The starting design is a 118-residue nanobody modelled against a transposase, of which the sequence shown may be a single domain. All structures and binding effects described here are computed, not measured.

Target sequence: MEEKYLYQLAEFVLPGDVLHYFSIVNIESNSSLLRIYLDEKMEKELSDDLHFESKGFMAAVEVTDFPIRDHKVILVLRRRRWVDIRTGKSFSLPLQIDITASGVRYSKEFGAFLKETYGDIPSDLPYT

Starting nanobody: EVQLVESGGGLVQAGGSLRLSCAASGSISSIIVSRWYRQAPGKQRELVASIESDGETKYVDSVKGRFTISRDNAENTLYLQMNSLKPEDTAVYYCWDLYEDGEYVNYWGQGTQVTVSS

Folding the sequences together gives this model.
Amino acid sequence: MEEKYLYQLAEFVLPGDVLHYFSIVNIESNSSLLRIYLDEKMEKELSDDLHFESKGFMAAVEVTDFPIRDHKVILVLRRRRWVDIRTGKSFSLPLQIDITASGVRYSKEFGAFLKETYGDIPSDLPYT
Amino acid sequence: EVQLVESGGGLVQAGGSLRLSCAASGSISSIIVSRWYRQAPGKQRELVASIESDGETKYVDSVKGRFTISRDNAENTLYLQMNSLKPEDTAVYYCWDLYEDGEYVNYWGQGTQVTVSS
Repeated sequence: MEEKYLYQLAEFVLPGDVLHYFSIVNIESNSSLLRIYLDEKMEKELSDDLHFESKGFMAAVEVTDFPIRDHKVILVLRRRRWVDIRTGKSFSLPLQIDITASGVRYSKEFGAFLKETYGDIPSDLPYT
Repeated sequence: EVQLVESGGGLVQAGGSLRLSCAASGSISSIIVSRWYRQAPGKQRELVASIESDGETKYVDSVKGRFTISRDNAENTLYLQMNSLKPEDTAVYYCWDLYEDGEYVNYWGQGTQVTVSS
């Protein structure tokens, strides 16, 4: 089985175009939970410049997505941190896609489903 | 928010010249760097030229001496003067701006086609 077919399957399972901008770097699971760790890809536009240095990642953000079978799904996203060496300013570029529903910790697709199904997006879900 | 619109592309014979323009509109903030990129069919997008806010320029080796990047800050317009054009320069040309307005934000233009015939 070629790795590219596994990647294609992951694109159907994950929200929107998330794999265009993030790479899966780890997956943790137990009997009821899947945590999918996603790191922002290296932006070529910044990495090809002498004035910008990649300095690791920002604090992770957790996003709840559709369950997969009997598992809750948490996406653990890390934005890449850049430094402008001329000014010392640390920054991340805005994402070109909206991964989360506005103002909440659900994926855009899952948030839309919850709103249509329940008339509102729950602010708190029971977690372990 | 900023919109970038390229113009000036077209069909030109080898050895000819074109001048590309990229006009920025909207809520213009402090420019950090402006660049031209190009993408030929079946190839990855590549850097062509870059100009810093202080006017310092950089070029990829294949265009040095033939292309000149410049920016008119009063008109918020980026230019690429392309001389001695070769068929290998055929590509879609994109402008890219990086701005600072409390935070760093980048924008892409839609692209303009340059075709160099022999």

Numbering runs sequentially along each chain and follows no antibody scheme. The nanobody meets a short target helix and the neighbouring strands and loops. Its framework residues Y37 and W108, with W96 of CDR3, lie against target E45, and its R45 makes a backbone hydrogen bond to target K44. In CDR1, R35 hydrogen-bonds to the backbone of target E45 and forms a salt bridge with target D49. In CDR2, E52 engages target H51 and R86 but sits near the like charge of target D49. CDR3 covers the rest: L98 meets target F52, E100 pairs with target K89, Y104 lies across target D84, K89 and F91, and V105 and N106 rest on target P94 and L93, respectively. This design is the current lead as the trials begin.

Trial 1 changes L to Y at position 98 and E to Q at position 100, and the variant is expected to be a weaker binder. Y puts a bulkier, polar ring where L98 meets target F52, while neutral Q cannot keep the salt bridge to target K89. The variant has no reliable pose, so either explanation is an inference from the old contacts.

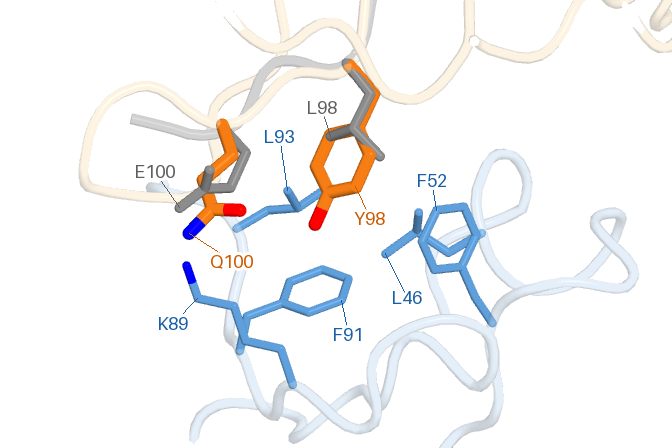
L to Y at 98 and E to Q at 100, overlaid on the lead's pose near target F52 and K89, with old side chains gray, new ones orange and target residues blue. Only one of the repeated predictions is pictured each time, with dashes for its possible hydrogen bonds; only those that persist from model to model count as bonds in the text.

Trial 2, V to I at position 33 with L to P at position 98, also gives an expected weaker binder. The nanobody's V33 only grazes target D49 and F52. Proline shortens the side chain facing F52 and constrains the CDR3 backbone, a plausible cost, although the new placement is too uncertain to check.

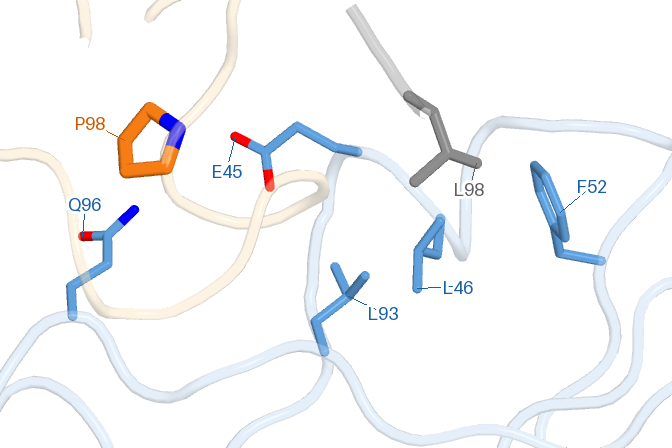
L to P at 98, overlaid on the lead's pose near target L46, F52 and L93.

Trial 3 pairs I to K at position 32 with Y to L at position 104. Weaker binding is expected. K introduces a positive charge in CDR1 where I32 brushes target F52, D84 and R86, and L lacks the hydroxyl with which Y104 can hydrogen-bond to target D84. No dependable pose emerges to separate these effects.

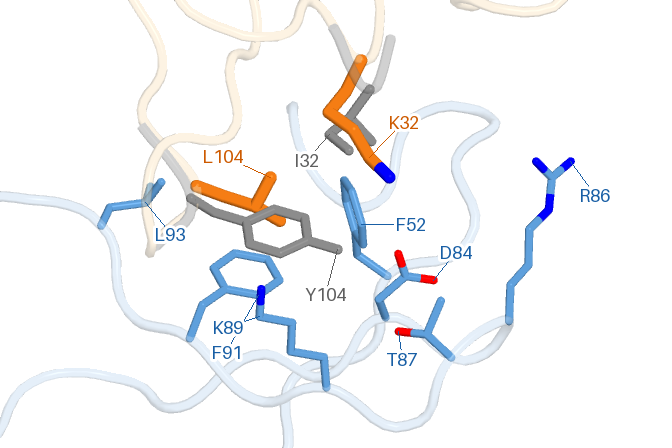
Y to L at 104 and I to K at 32, with target F52, D84, R86 and F91.

In trial 4, V to L at position 33 and L to F at position 98 yield an expected weaker binder. Both changes enlarge hydrophobic side chains beside target F52. Crowding is possible, but the model cannot place the variant well enough to show it.

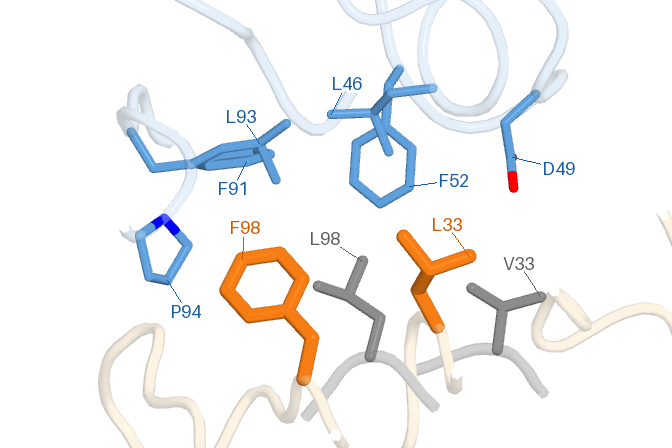
L to F at 98 and V to L at 33, with target L46, D49 and F52.

Trial 5 makes R to K at position 35 and G replaces Y at position 104, and the result is expected to bind more weakly. K retains the positive charge facing target D49, whereas G removes the whole side chain covering target D84, K89 and F91. The latter seems the likelier cost, though the pose is unresolved.

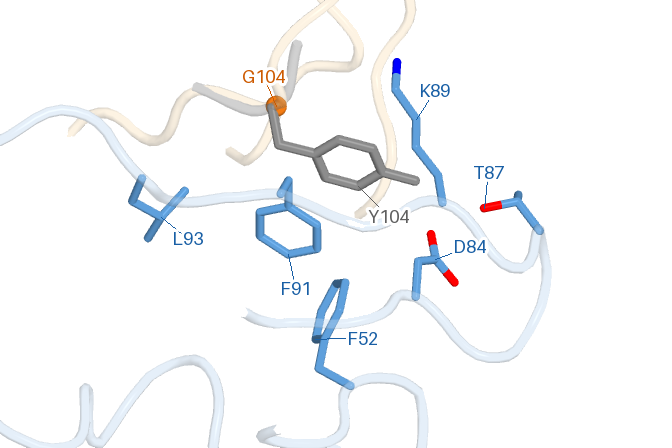
Y to G at 104, overlaid on the lead's pose near target D84, K89 and F91.

With L to V at position 98 and Y to D at position 104, trial 6 is expected to produce a weaker binder. V has less reach toward target F52, and D substitutes a negative charge for a ring that sits beside acidic target D84. Lost packing and repulsion are both plausible, with no trustworthy pose to confirm them.

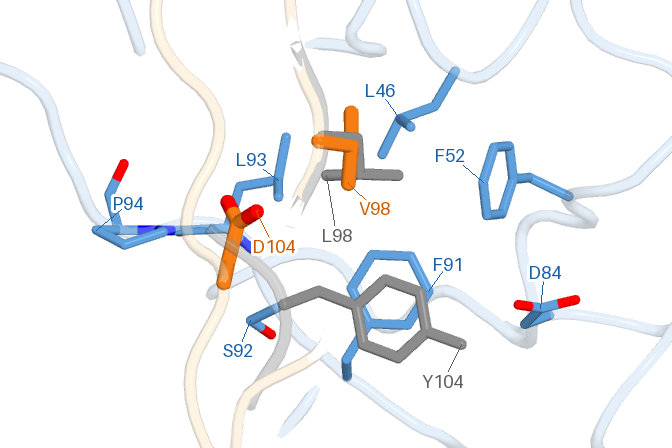
Y to D at 104 and L to V at 98, overlaid on the lead's pose near target F52, D84 and F91.

Trial 7 changes G to Q at position 102 and V to R at position 105, and is expected to weaken binding. The nanobody's G102 has no stable target contact, but glycine may help CDR3 turn. R places a long, charged side chain where V105 rests on target P94. The binding mode becomes uncertain, and the cause remains open.

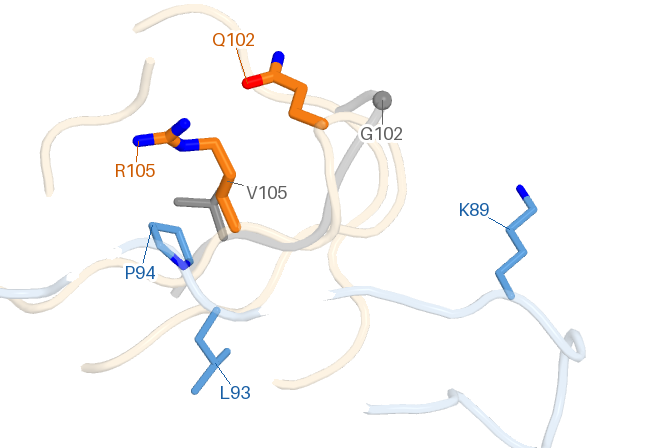
V to R at 105 and G to Q at 102, with target K89, L93 and P94.

Trial 8 combines G to N at position 102 with Y to G at position 104, giving another expected weaker binder. The change at 102 involves no steady contact, while that at 104 again strips the ring from target D84, K89 and F91. As in trial 5, no convincing pose results.

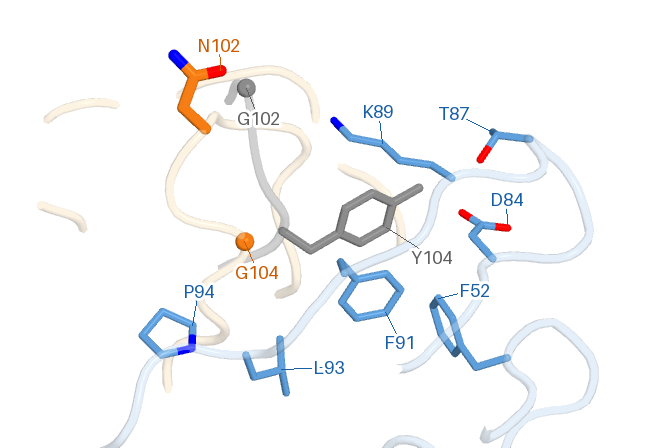
Y to G at 104 and G to N at 102, overlaid on the lead's pose near target D84, K89 and F91.

For trial 9, I to E at position 32 and E to Q at position 103, the expectation is a weaker binder. The nanobody's E103 makes no lasting contact, and I32 only skims target F52, D84 and R86. An acid near D84 could be unfavorable, but these light contacts explain little and the variant cannot be placed reliably.

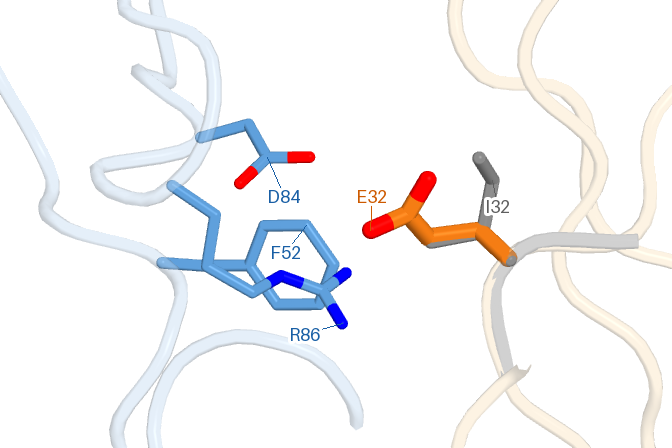
I to E at 32, overlaid on the lead's pose near target F52, D84 and R86.

Trial 10 introduces L to P at position 98 and Y to F at position 104. This variant is also expected to be a weaker binder. F keeps the ring but cannot hydrogen-bond to target D84. Because proline simultaneously alters the position facing target F52, and the pose is indeterminate, the value of the hydroxyl is not isolated.

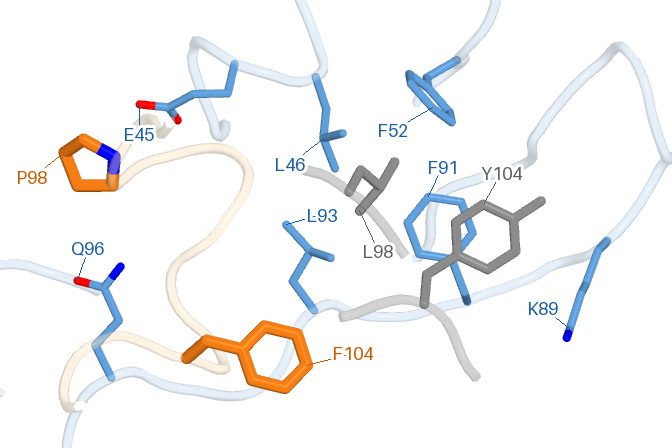
Y to F at 104 and L to P at 98, overlaid on the lead's pose near target F52, K89 and F91.

Trial 11 changes R to K at position 35 and N to R at position 106, and the variant is expected to be a stronger binder. K35 keeps the hydrogen bond to the backbone of target E45 and the salt bridge to target D49, with less packing against D49. R106 still lies on target L93, and now also reaches target Q96 and forms a salt bridge with target E43. The nanobody's W96 gains contact with target L46. Arginine seems suited to 106 because its long stem can cover a hydrophobic residue while its tip meets an acid, although the gain belongs to the pair. Both changes are carried into the current lead.

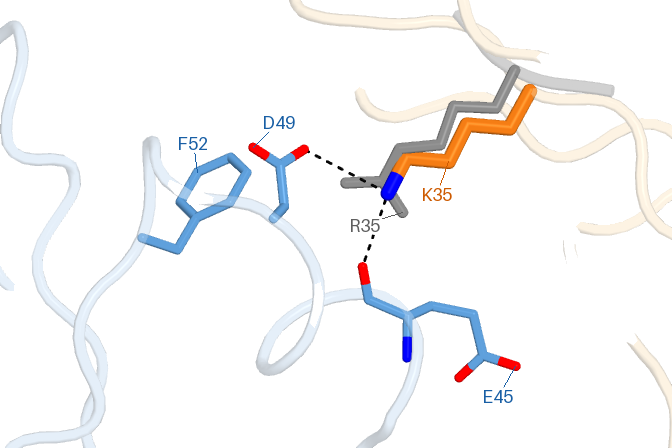
R to K at 35, with target E45, D49 and F52.

In trial 12, L to Y at position 98 and Y to P at position 104 give what is expected to be a much weaker binder than the current lead. The larger ring again faces target F52, and proline both stiffens CDR3 and removes the tyrosine from target D84, K89 and F91. Without a credible pose, neither effect can be singled out.

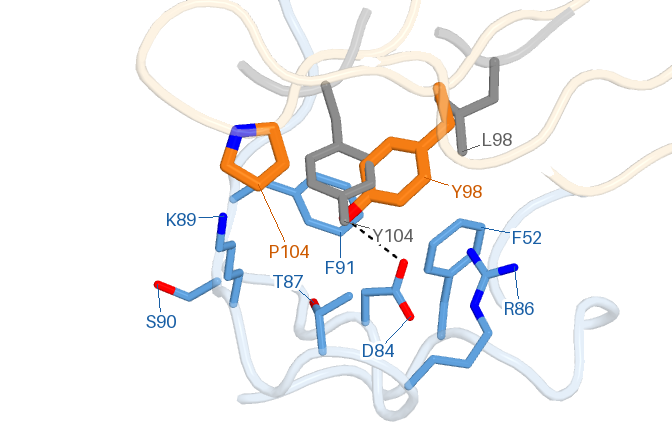
Y to P at 104 and L to Y at 98, with target F52, D84, K89 and F91.

Trial 13, E to W at position 100 with Y to Q at position 104, is likewise expected to bind far more weakly. W cannot form the salt bridge to target K89, and Q offers no aromatic face to K89 or F91. Both changes thus probably undermine the same patch, though the variant's position is poorly defined.

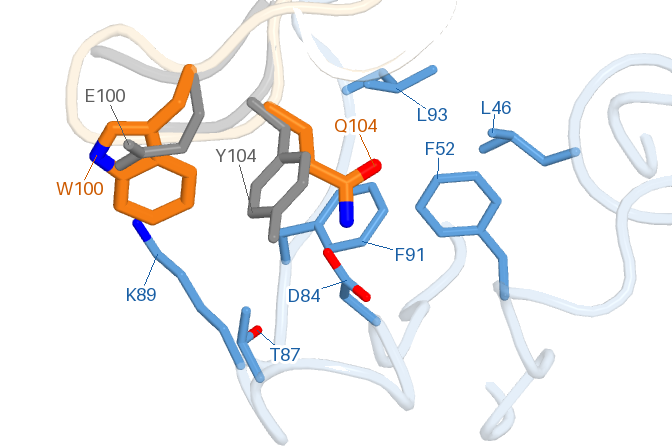
Y to Q at 104 and E to W at 100, overlaid on the lead's pose near target D84, K89 and F91.

Trial 14 changes E to D at position 52 and V to N at position 105. A stronger binder is expected. The shorter D52 keeps the hydrogen bond to target H51 and the salt bridge to target R86, adds packing on R86, and no longer sits close to target D49, which plausibly relieves repulsion. N105 retains only a faint contact with target P94, but the nanobody's R106 now hydrogen-bonds to that residue's backbone. Nanobody S53 and the backbone of I32 also gain hydrogen bonds to target R86. The two changes join the current lead together.

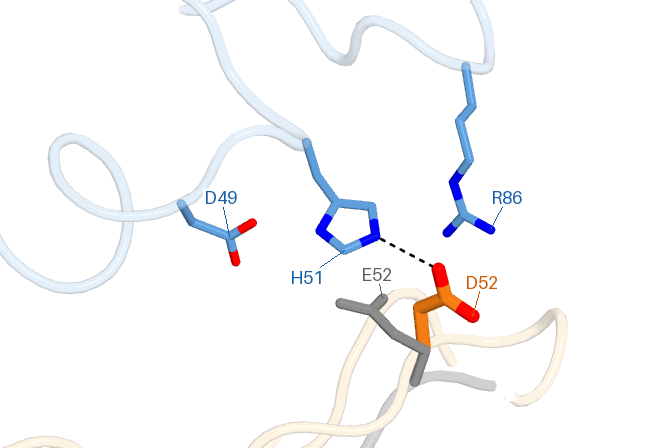
E to D at 52, with target D49, H51 and R86.

Trial 15 makes three changes, E to D at position 56, K to F at position 58 and L to I at position 98, and yields an expected stronger binder. Neither CDR2 position, 56 or 58, touches the target steadily before or after. I98 meets target F52 as L did, with the same volume but different branching. Nearby, the nanobody's Y104 gains contact with F52, its V33 shifts from F52 to target H51, and its I32 loses the backbone hydrogen bond to target R86. This repacking may help, but the contacts do not clearly explain the gain. All three changes enter the current lead.

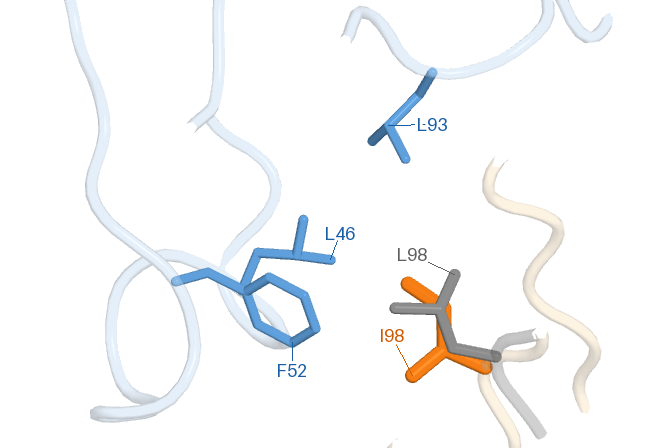
L to I at 98, with target L46, F52 and L93.

Trial 16 brings S to N at position 53, D to W at position 54 and G to S at position 102, and the variant is expected to be a much weaker binder. In the current lead, S53 hydrogen-bonds to target R86, D54 forms a salt bridge with it, and the G102 backbone hydrogen-bonds to target K89. All dwindle to glancing contacts. These polar losses probably outweigh the added packing of the nanobody's R106 on target E43.

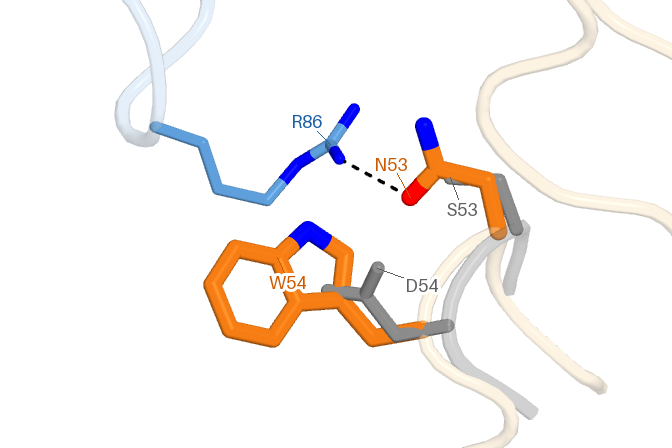
S to N at 53 and D to W at 54, with target R86.

In trial 17, I to Y at position 32 and K to R at position 35 are expected to make a far weaker binder. Y32 keeps the contact with target F52, extends to target D84 and R86, and hydrogen-bonds to D84. R35 keeps the bonds to target E45 and D49 and adds a hydrogen bond to the backbone of target L46. Nanobody Y37 and L47 gain contacts with target D48, and S50 with D49. However, the hydrogen bonds from nanobody S53 to target R86 and from G102 to target K89 disappear. The larger side chains may shift the nanobody unfavorably, but the contacts alone do not account for so large a drop.

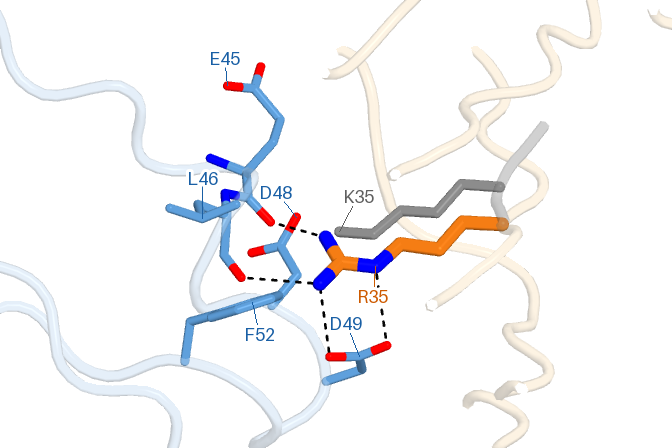
K to R at 35, with target E45, L46, D48 and D49.

The best design overall is that of trial 15, which differs from the start by K35, D52, D56, F58, I98, N105 and R106. It is expected to be a much stronger binder than the starting nanobody, and its interface is predicted with moderate confidence.

Final nanobody: EVQLVESGGGLVQAGGSLRLSCAASGSISSIIVSKWYRQAPGKQRELVASIDSDGDTFYVDSVKGRFTISRDNAENTLYLQMNSLKPEDTAVYYCWDIYEDGEYNRYWGQGTQVTVSS

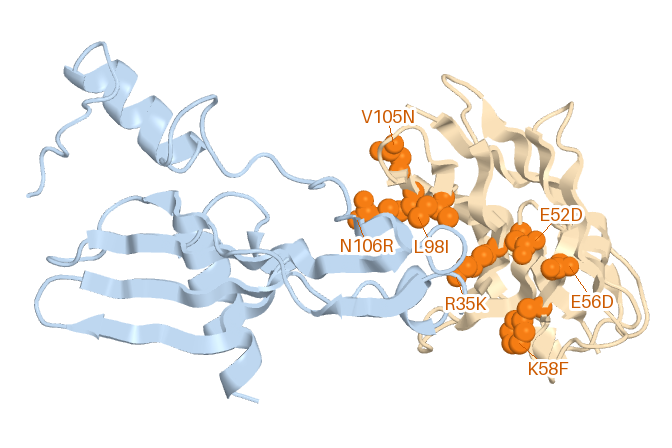
The whole final complex, with the target pale blue, the nanobody pale orange and side chains that differ from the start as orange spheres.

Against this target, the predictions favor complementary charges arranged around a closely fitted hydrophobic patch. On the acidic side, they favor lysine at nanobody position 35 for target D49 and the E45 backbone, and arginine at 106 to span target L93 and E43, while nanobody Y37, W96 and W108 cover E45. Target R86 is best served by short polar side chains, the nanobody's D52, S53 and D54, and target K89 by an acid at 100 and the backbone of G102. Around target F52, the favored residues are moderate aliphatics, isoleucine at 32 and 98, with tyrosine at 104 covering F52, K89 and F91 and hydrogen-bonding to D84.

Because every trial combines changes, these preferences remain inferences. The predictions argue against replacing the nanobody's Y104 or E100, against aromatic residues, proline or valine at 98, against charged or bulky residues at 32, and against disturbing the polar group around target R86. Extra contacts alone do not ensure stronger predicted binding.